# Antibody Fv substitutions against an ArsR family regulator

The target was an ArsR family DNA-binding transcriptional regulator from Alphaproteobacteria, or possibly one domain of it.

Target sequence: MNIQELEKNSENAANFLKLLASGPRLLILCQLVEGEQNVGTLAERTGLRMTTVSQHMALMRAQSVVSTRRDGTTIYYSLASPIVEEVLAVLHKGFCE

Starting Fv, numbered sequentially along each chain: VH: EVKLVESEGGLVQPGSSMKFSCTASGFTIEDYTMAWVRQVPGKGLEWVANIQKDGGSKDYLDSLKSRFIISRDNAKNILYLQMSSLKSEDTATYYCARIDLIIKEDYWGQGTTLTVSS VL: DIVMTQSQKFMSTSVGDRVSVTCKASQNIGYRLAWYQQKPGQSPKALIYSASLRASGVPDRFTGSGSGTDFTLTINNVQSEDLAYFCQQYLTKPWTFGGGTKLEIK

Predicted complex (target, then binder):
């Protein structure tokens, strides 16, 4: 790997980690491990307000951490990649065990 | 050790009701998503229902949600499946399961058989 | 509902072989695919989550691959037992299983 590839990869990894550095976002991501969910369900399960969930989802979608599927008037969010699940498993072992 | 034990199954007639219980030991049922999964003879596995750890949200297979109710008693550490208006197609082995998708662990009971036949 | 299809119901193989079990989803499920093993007379047990991530305690002779609609469970060094393998999607509820593939060991 040349130096430019290393620098780009480290920036991408750092940006990903910065996105996960949020208690509310971690709660939302944990809910999405179980499959796609809409904003209303996420708000109910996390205890966060719908507007707060929507703002976090917009941020995570912009950074390709979550993706969307439309079904009529409902938008479902899901994790875009399994790397999030692997990070959550490590964090769960470190802080919940 | 984590252990899940389903109540005894049985033979019932169509239109009957039945309730399964699943006694959990080695963990607190409230802290986990719990599920009922059934295995229909000759066909395979179906997710019947689950109850989420956070807030107790319930999800059902659409064809069953008018007749089946998942619930739990956190004080007794017991998961329930209430089944009404039973049909022959409900004949299956029913499993109680603890699923943790974050740490990728699953625990299953040994299964209990319901037969619905005239 | 998302239909999960395992086109081969039975597969003949021998101890020590490498075998691939396939699963097809009726629509794009991304990586939200699990593989389960069931031994005769026993409850199911998860092998793979997220299409490729082994469940806790699962040996590395089990590997999962694929995304979208086409998925494969590869089993290296097949062991002597009649075993069934099921795929399951968990993107959209209700979560649905494939019909299963049973290995017939010769």
């Amino acid at each position: 790997m040349n130096i430019q590839e290393l620098e780009k990869n480290s920036e991408n990894a750092a940006n990903f980690l910065k996105l996960l550095a949020s208690g509310p976002r971690l709660l939302i991501l944990c809910q999405l491990v179980e499959g796609e969910q809409n904003v209303g369900t996420l708000a109910e399960r996390t205890g966060l307000r719908m507007t707060t969930v929507s703002q976090h989802m917009a941020l995570m979608r912009a950074q390709s951490v979550v993706s969307t599927r439309r079904d009529g008037t409902t938008i479902y969010y899901s994790l875009a990649s399994p790397i999030v699940e692997e990070v959550l498993a490590v964090l769960h072992k470190g802080f919940c065990e | 050790e984590v252990k899940l034990v389903e109540s005894e199954g049985g033979l019932v007639q169509p239109g009957s009701s039945m309730k399964f219980s699943c006694t959990a030991s080695g963990f607190t049922i409230e802290d986990y998503t719990m599920a009922w999964v059934r295995q229909v003879p000759g066909k395979g596995l179906e997710w019947v229902a689950n109850i989420q750890k956070d807030g107790g949200s319930k999800d059902y297979l659409d064809s069953l949600k008018s007749r089946f109710i998942i619930s739990r008693d956190n004080a007794k550490n017991i998961l329930y499946l209430q089944m009404s208006s039973l049909k022959s197609e409900d004949t299956a082995t029913y499993y109680c399961a603890r699923i943790d998708l974050i740490i990728k662990e699953d625990y299953w009971g040994q299964g209990t058989t319901l037969t619905v036949s005239s | 509902d998302i239909v999960m299809t395992q086109s081969q119901k039975f597969m003949s193989t021998s101890v020590g072989d490498r075998v691939s079990v396939t699963c097809k989803a009726s629509q794009n499920i991304g990586y939200r695919l699990a593989w389960y093993q069931q031994k005769p007379g026993q409850s199911p047990k998860a092998l793979i989550y997220s299409a490729s991530l082994r469940a806790s305690g699962v040996p590395d002779r089990f590997t999962g691959s694929g995304s979208g609609t086409d998925f494969t469970l590869t089993i290296n060094n097949v062991q002597s037992e009649d075993l069934a393998y099921f795929c399951q999607q968990y993107l959209t509820k209700p979560w649905t299983f494939g019909g299963g593939t049973k290995l017939e060991i010769k």

All structures and binding outcomes described here came from computation, and none was measured.

## 1. Light Ser50

The first variant changed light serine 50 to isoleucine in CDR-L2, where the serine hydrogen-bonded to target Glu85. Predicted binding was about the same, and the starting Fv remained the working design. Isoleucine lay against target Pro82 and Glu85, while light Tyr31 and Arg32 each lost some packing. The new nonpolar contact may have roughly offset these losses and the missing hydrogen bond.

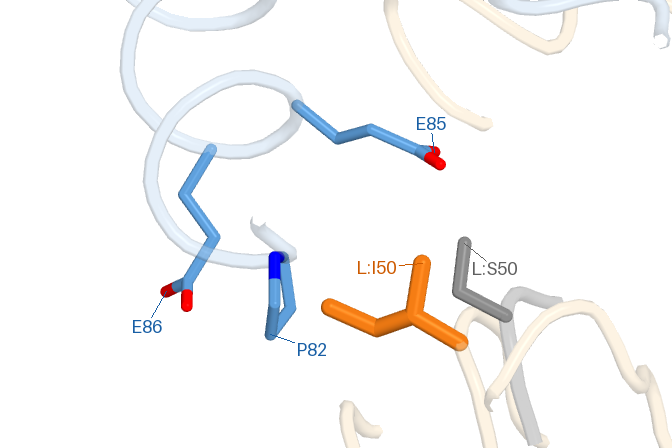
Light serine 50 (gray) to isoleucine (orange), with target Pro82, Glu85 and Glu86 in blue. The close-ups each come from a single predicted structure, whose polar contacts are dashed; a bond that most other predictions lack is treated as absent in the text.

## 2. Light Thr92

Changing light threonine 92 to aspartate replaced a CDR-L3 residue that hydrogen-bonded to target Glu36. The calculation strongly disfavored this variant. No reliable model of the complex emerged, so its contacts were unknown. Repulsion was a plausible cause, since a hydrogen-bond donor beside the glutamate had become a second negative charge.

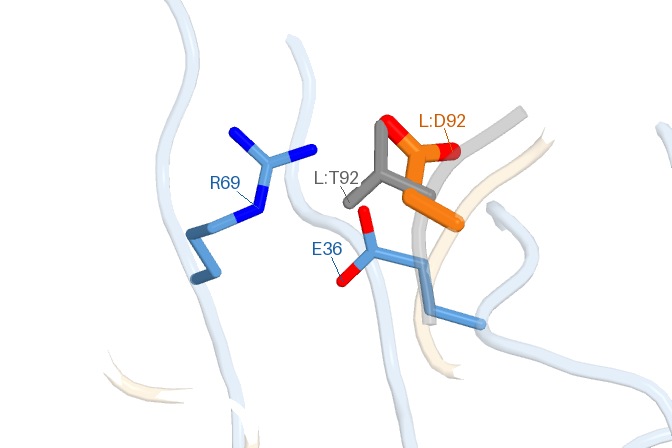
Light threonine 92 to aspartate, with target Glu36 and Arg69.

## 3. Light Leu53 and Lys93

This variant combined light leucine 53 to glycine with light lysine 93 to tyrosine. The leucine had rested against target Glu86, and the lysine had sat near the similarly charged target Arg45. Predicted binding was much weaker. The Fv could not be placed on the target with confidence. Lost leucine packing, a looser loop or the bulky tyrosine might have outweighed any relief of repulsion, but their effects could not be separated.

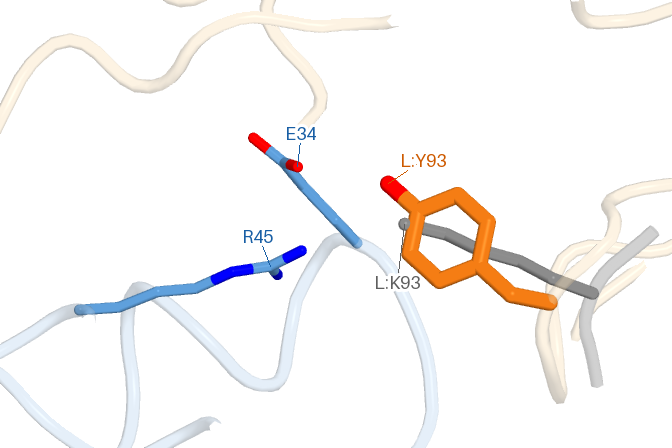
Light lysine 93 to tyrosine, with target Glu34 and Arg45.

## 4. Heavy Ile102

In CDR-H3, heavy isoleucine 102 to leucine reshaped a side chain lying against target Cys30, Val33, Leu88 and His92. The substitution was predicted to improve binding and entered the working design.

Leucine gave up target Cys30 and reached Ala89, keeping the other partners. Elsewhere, target Arg45 exchanged a salt bridge with heavy Asp59 for a hydrogen bond with heavy Gln52, and light Tyr31 and Arg32 lost some contact. Moving the branch outward may have suited this largely nonpolar patch in this design, although the surrounding shifts could also have mattered.

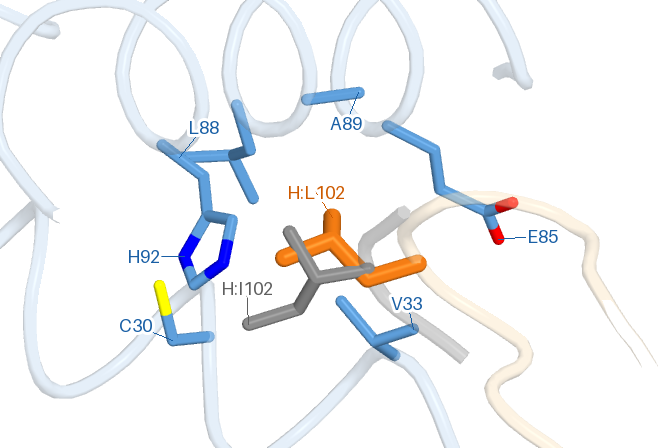
Heavy isoleucine 102 to leucine, with target Cys30, Val33, Leu88, Ala89 and His92.

## 5. Heavy Leu101

Heavy leucine 101 to asparagine put an amide where the leucine had packed against target Glu34. Predicted binding became weaker. Asparagine only grazed target Val33 and Glu85, and heavy Lys104 lost its salt bridge to that glutamate. The polar side chain probably could not replace the leucine's packing surface.

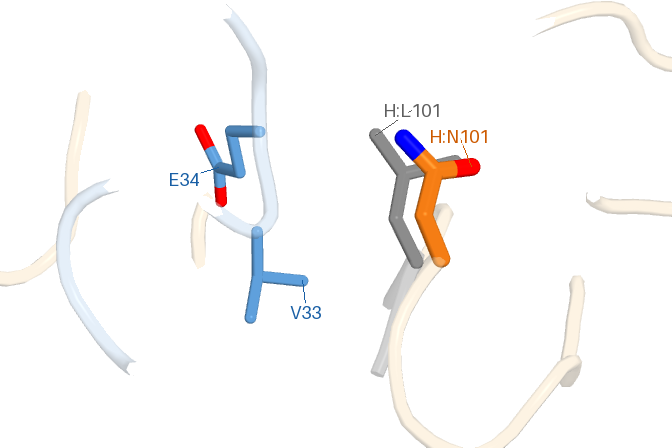
Heavy leucine 101 to asparagine, with target Val33 and Glu34.

## 6. Light Tyr90

Light tyrosine 90 to phenylalanine removed the hydroxyl from a CDR-L3 ring in faint contact with target Val33, Glu34, Gly35 and Glu85. The calculation had no clear preference, so tyrosine stayed. Phenylalanine brushed the same residues, suggesting that the hydroxyl contributed little.

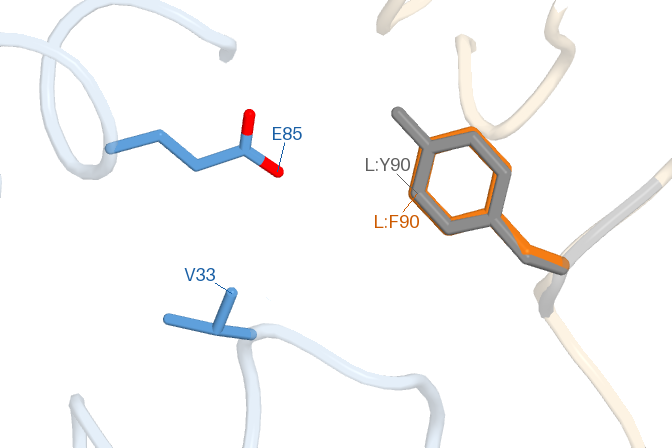
Light tyrosine 90 to phenylalanine, with target Val33 and Glu85.

## 7. Light Tyr31

In CDR-L1, the substitution was light tyrosine 31 to phenylalanine. The tyrosine had covered target Leu79, Ala80, Ser81, Pro82 and Glu85, and hydrogen-bonded to the last. Predicted binding was essentially unchanged, and the variant was not adopted. Phenylalanine kept all the packing without the hydrogen bond, which therefore appeared dispensable.

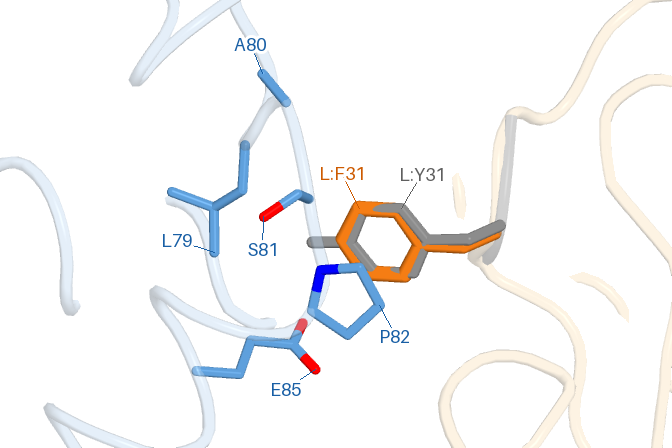
Light tyrosine 31 to phenylalanine, with target Leu79 through Pro82 and Glu85.

## 8. Heavy Thr33

Heavy threonine 33 to serine took a methyl group from a CDR-H1 residue that hydrogen-bonded to target Glu34. It was predicted to leave binding about level, and threonine was retained. Serine made only marginal contact with the glutamate, and heavy Gln52 lost its hydrogen bond to target Arg45. Neither bond seemed decisive, perhaps because water could satisfy the same groups.

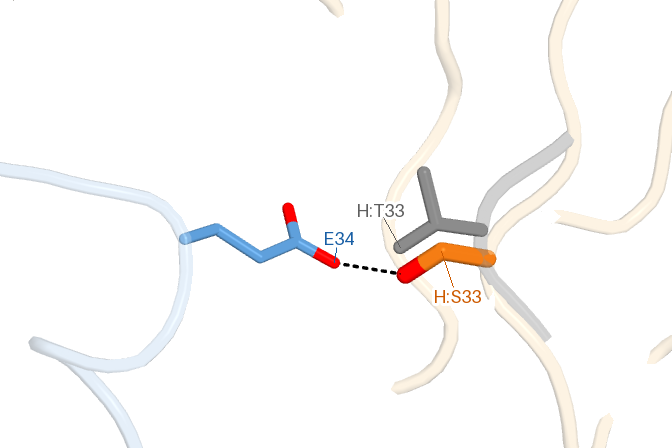
Heavy threonine 33 to serine, with target Glu34.

## 9. Heavy Leu101 and Leu102

Heavy leucine 101 to methionine was paired with heavy leucine 102 to tryptophan. The first leucine had contacted target Glu34, and the second target Val33, Leu88, Ala89 and His92. Together, the substitutions were predicted to impair binding severely.

Methionine scarcely reached target Val33 and Glu34, while tryptophan traded Ala89 for Cys30 and kept the other contacts. Light Tyr31 and Ser50 each gained a contact. The indole may have been too bulky, or the loss of packing at heavy position 101 costly, but neither could be blamed alone.

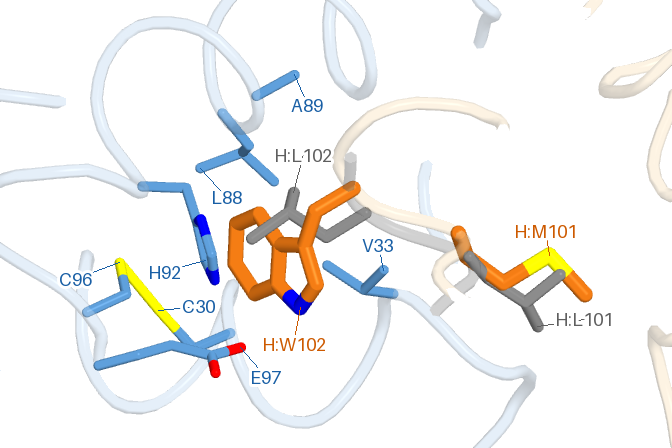
Heavy leucine 102 to tryptophan and leucine 101 to methionine, with target residues including Cys30, Val33, Leu88, Ala89 and His92.

## 10. Heavy Ile103 and light Tyr31

This variant joined heavy isoleucine 103 to valine with light tyrosine 31 to isoleucine. Heavy Ile103 had only skimmed target His92, whereas the tyrosine had spanned target Leu79 through Pro82 and both packed against and hydrogen-bonded to Glu85. Predicted binding was stronger, and both substitutions were carried forward.

Heavy Val103 packed against target Lys93. Light Ile31 covered just target Ala80, Ser81 and Pro82, and light Leu53 now also reached the proline. The hydrogen bond from heavy Gln52 to target Arg45 and the salt bridge from heavy Lys104 to target Glu85 disappeared. Smaller branched side chains may have let the loops settle more snugly, though the credit belonged to the pair.

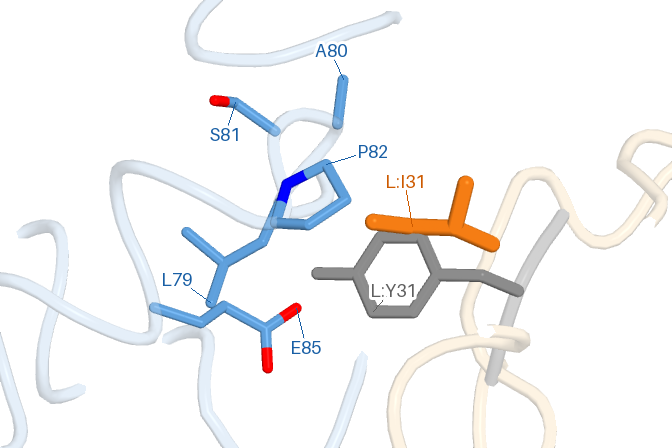
Light tyrosine 31 to isoleucine, with target Leu79 through Pro82 and Glu85.

## 11. Heavy Leu101 and light Leu91

Heavy leucine 101 to asparagine returned, now with light leucine 91 to glycine. The heavy leucine had packed against target Glu34, while the light leucine had leaned on target Glu36 and shared a backbone hydrogen bond with it. The combination was strongly disfavored by the calculation.

Asparagine hydrogen-bonded to target Glu34, and glycine kept the backbone bond but lost the packing. Despite some new contacts elsewhere, heavy Leu102 and Val103 lost their packing against target His92 and Lys93, respectively, and light Arg32 lost its bond to the target Leu32 backbone. Removing both leucines probably unsettled the fit of both chains.

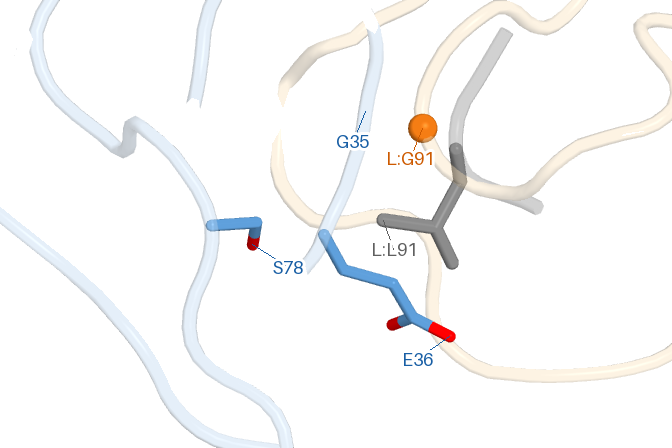
Light leucine 91 to glycine, with target Gly35, Glu36 and Ser78.

## 12. Heavy Leu102

Heavy leucine 102 to glycine deleted the side chain that met target Val33, Leu88, Ala89 and His92. This was predicted to impair binding. Glycine made only slight contact with that patch, heavy Thr33 lost its bond to target Glu34, and light Ile31 no longer packed against target Ser81. A restored salt bridge between heavy Lys104 and target Glu85 apparently could not make up for the lost hydrophobic burial.

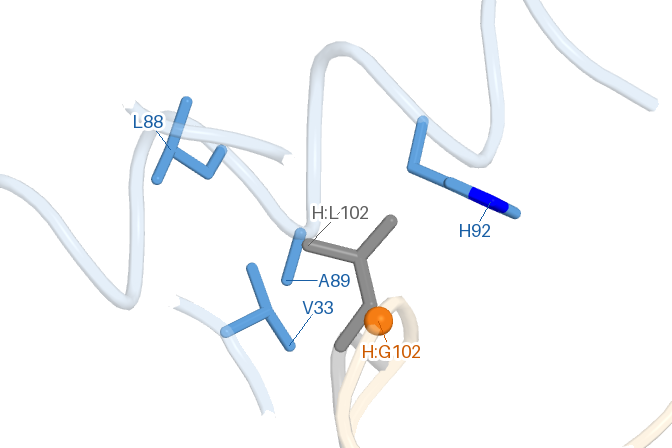
Heavy leucine 102 to glycine, with target Val33, Leu88, Ala89 and His92.

## 13. Heavy Leu102

Heavy leucine 102 to isoleucine restored the starting residue at the same patch of target Val33, Leu88, Ala89 and His92. Predicted binding hardly moved, and leucine stayed. Isoleucine packed only against target Val33 and His92, while heavy Leu101 gained contact with that valine, possibly compensating. Leucine's earlier advantage thus seemed to depend on the surrounding residues.

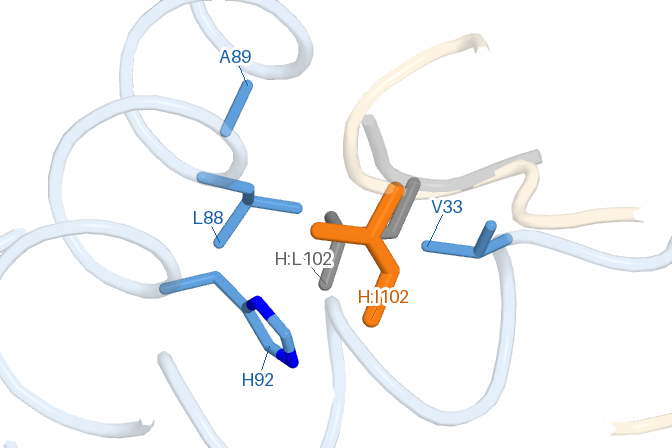
Heavy leucine 102 to isoleucine, with target Val33, Leu88, Ala89 and His92.

## 14. Light Leu91

Light leucine 91 to asparagine altered the CDR-L3 residue that held target Glu36 through packing and a backbone hydrogen bond. The calculation favored this variant, which became the working design.

Asparagine preserved both interactions and added hydrogen bonds to target Glu36 and Ser78. Light Arg32 also regained packing against target Val33, and light Lys93 came to rest on target Glu34. An amide of roughly leucine's size probably suited this polar site because it could fill the space while bonding to the carboxylate and hydroxyl.

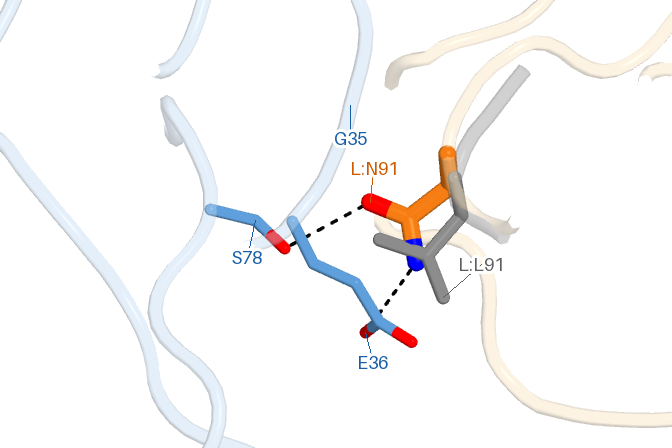
Light leucine 91 to asparagine, with target Gly35, Glu36 and Ser78.

## 15. Heavy Leu102 and light Leu53

Heavy leucine 102 to phenylalanine came with light leucine 53 to alanine. The heavy leucine had touched target Val33, Leu88 and His92, and the light leucine target Pro82 and Glu86. Predicted binding was far weaker.

Phenylalanine exchanged target Leu88 for Cys30, and alanine made no consistent contact. Heavy Val103 lost target Lys93, although heavy Lys104 regained its salt bridge to target Glu85. A poorly fitting ring, lost light-chain packing or both could have been responsible.

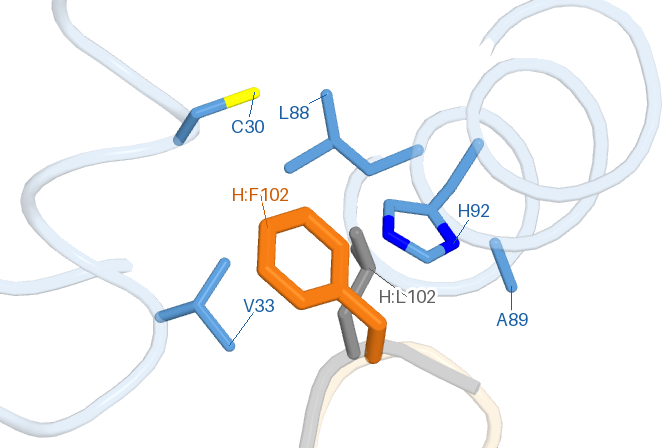
Heavy leucine 102 to phenylalanine, with target Cys30, Val33, Leu88, Ala89 and His92.

## 16. Light Arg32

This variant changed light arginine 32 to leucine in CDR-L1. The arginine had hydrogen-bonded to the target backbone at Leu32 and Val33, packed against Val33 and Leu79, and formed a salt bridge with Glu85. The substitution was predicted to impair binding greatly.

Leucine kept none of these interactions and met only target Gly35. Light Asn91 lost its bond to target Ser78, and heavy Val103 and light Lys93 lost packing. Arginine's length and charged, hydrogen-bonding tip probably tied together parts of the site that a short hydrocarbon could not span.

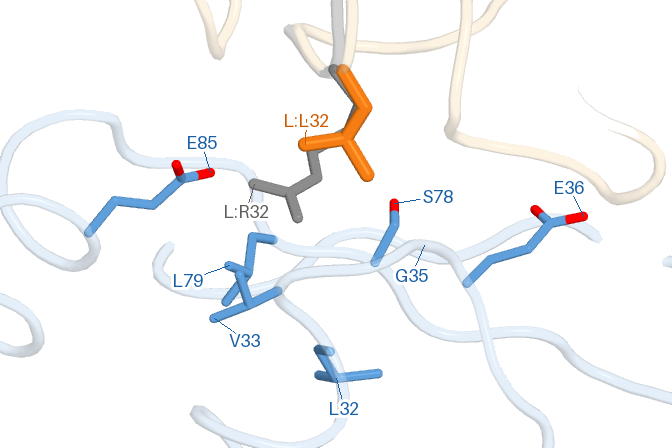
Light arginine 32 to leucine, with target residues including Leu32, Val33, Gly35, Leu79 and Glu85.

## 17. Heavy Ser57

Heavy serine 57 to glutamine lengthened a CDR-H2 residue that just reached target Arg45. The calculation was indifferent, and serine was kept. Glutamine hydrogen-bonded to the arginine, and heavy Leu102 regained target Ala89. The cost of ordering and desolvating a flexible side chain may have canceled these gains.

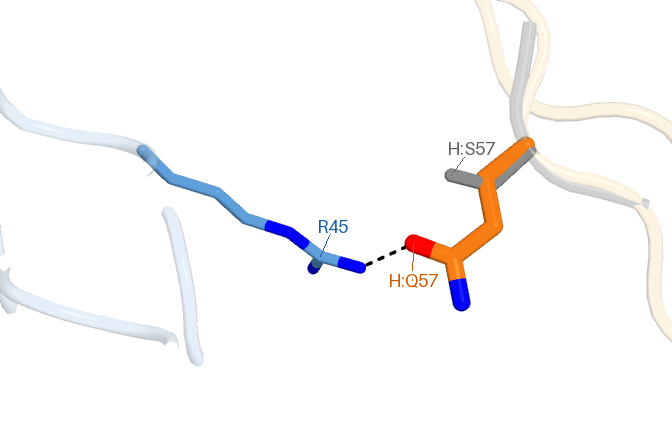
Heavy serine 57 to glutamine, with target Arg45.

## The resulting design and the target's preferences

The best design was variant 14, which carried heavy isoleucine 102 to leucine, heavy isoleucine 103 to valine, light tyrosine 31 to isoleucine and light leucine 91 to asparagine. Its predicted binding was much stronger than that of the starting Fv, and its interface was modelled with confidence.

Final sequence: VH: EVKLVESEGGLVQPGSSMKFSCTASGFTIEDYTMAWVRQVPGKGLEWVANIQKDGGSKDYLDSLKSRFIISRDNAKNILYLQMSSLKSEDTATYYCARIDLLVKEDYWGQGTTLTVSS VL: DIVMTQSQKFMSTSVGDRVSVTCKASQNIGIRLAWYQQKPGQSPKALIYSASLRASGVPDRFTGSGSGTDFTLTINNVQSEDLAYFCQQYNTKPWTFGGGTKLEIK

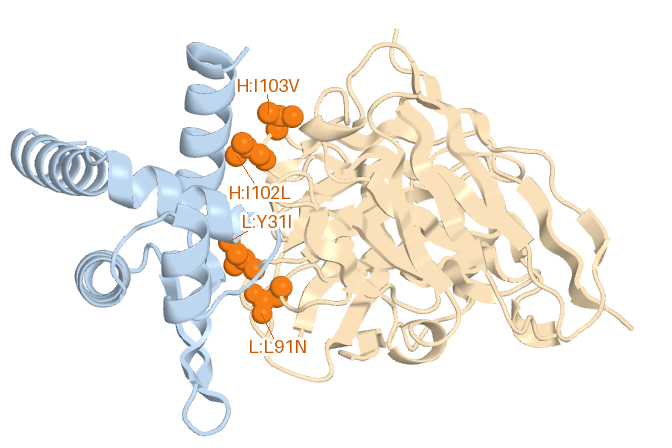
The final complex, with the target pale blue, the Fv pale orange and side chains that differ from the start as orange spheres.

On the light chain, the predictions favored arginine at position 32, linking the target backbone at Leu32 and Val33 to Glu85. Around target Glu36, they favored neutral hydrogen-bonding groups, namely light Asn91 and Thr92. Light Ile31 and Leu53 supplied nonpolar cover for target Pro82.

On the heavy chain, they favored a medium aliphatic side chain at position 102 against target Val33, Leu88 and His92, with leucine matching or exceeding isoleucine. Leucine was preferred to asparagine at heavy position 101, where it joined heavy Thr33 and light Lys93 and Trp95 around target Glu34. Heavy Val103, against target His92 and Lys93, was favored together with light Ile31 but never tested alone.

The predictions argued against aspartate at light position 92, leucine in place of light Arg32, and glycine at heavy position 102. Aromatic rings at heavy position 102 and truncations at light positions 53 and 91 were also disfavored, though only within paired substitutions. A hydrogen bond added at target Arg45 brought no clear predicted benefit. Overall, the calculation favored well-fitted aliphatic packing around light Arg32's polar network, with uncharged hydrogen-bond donors facing target Glu36.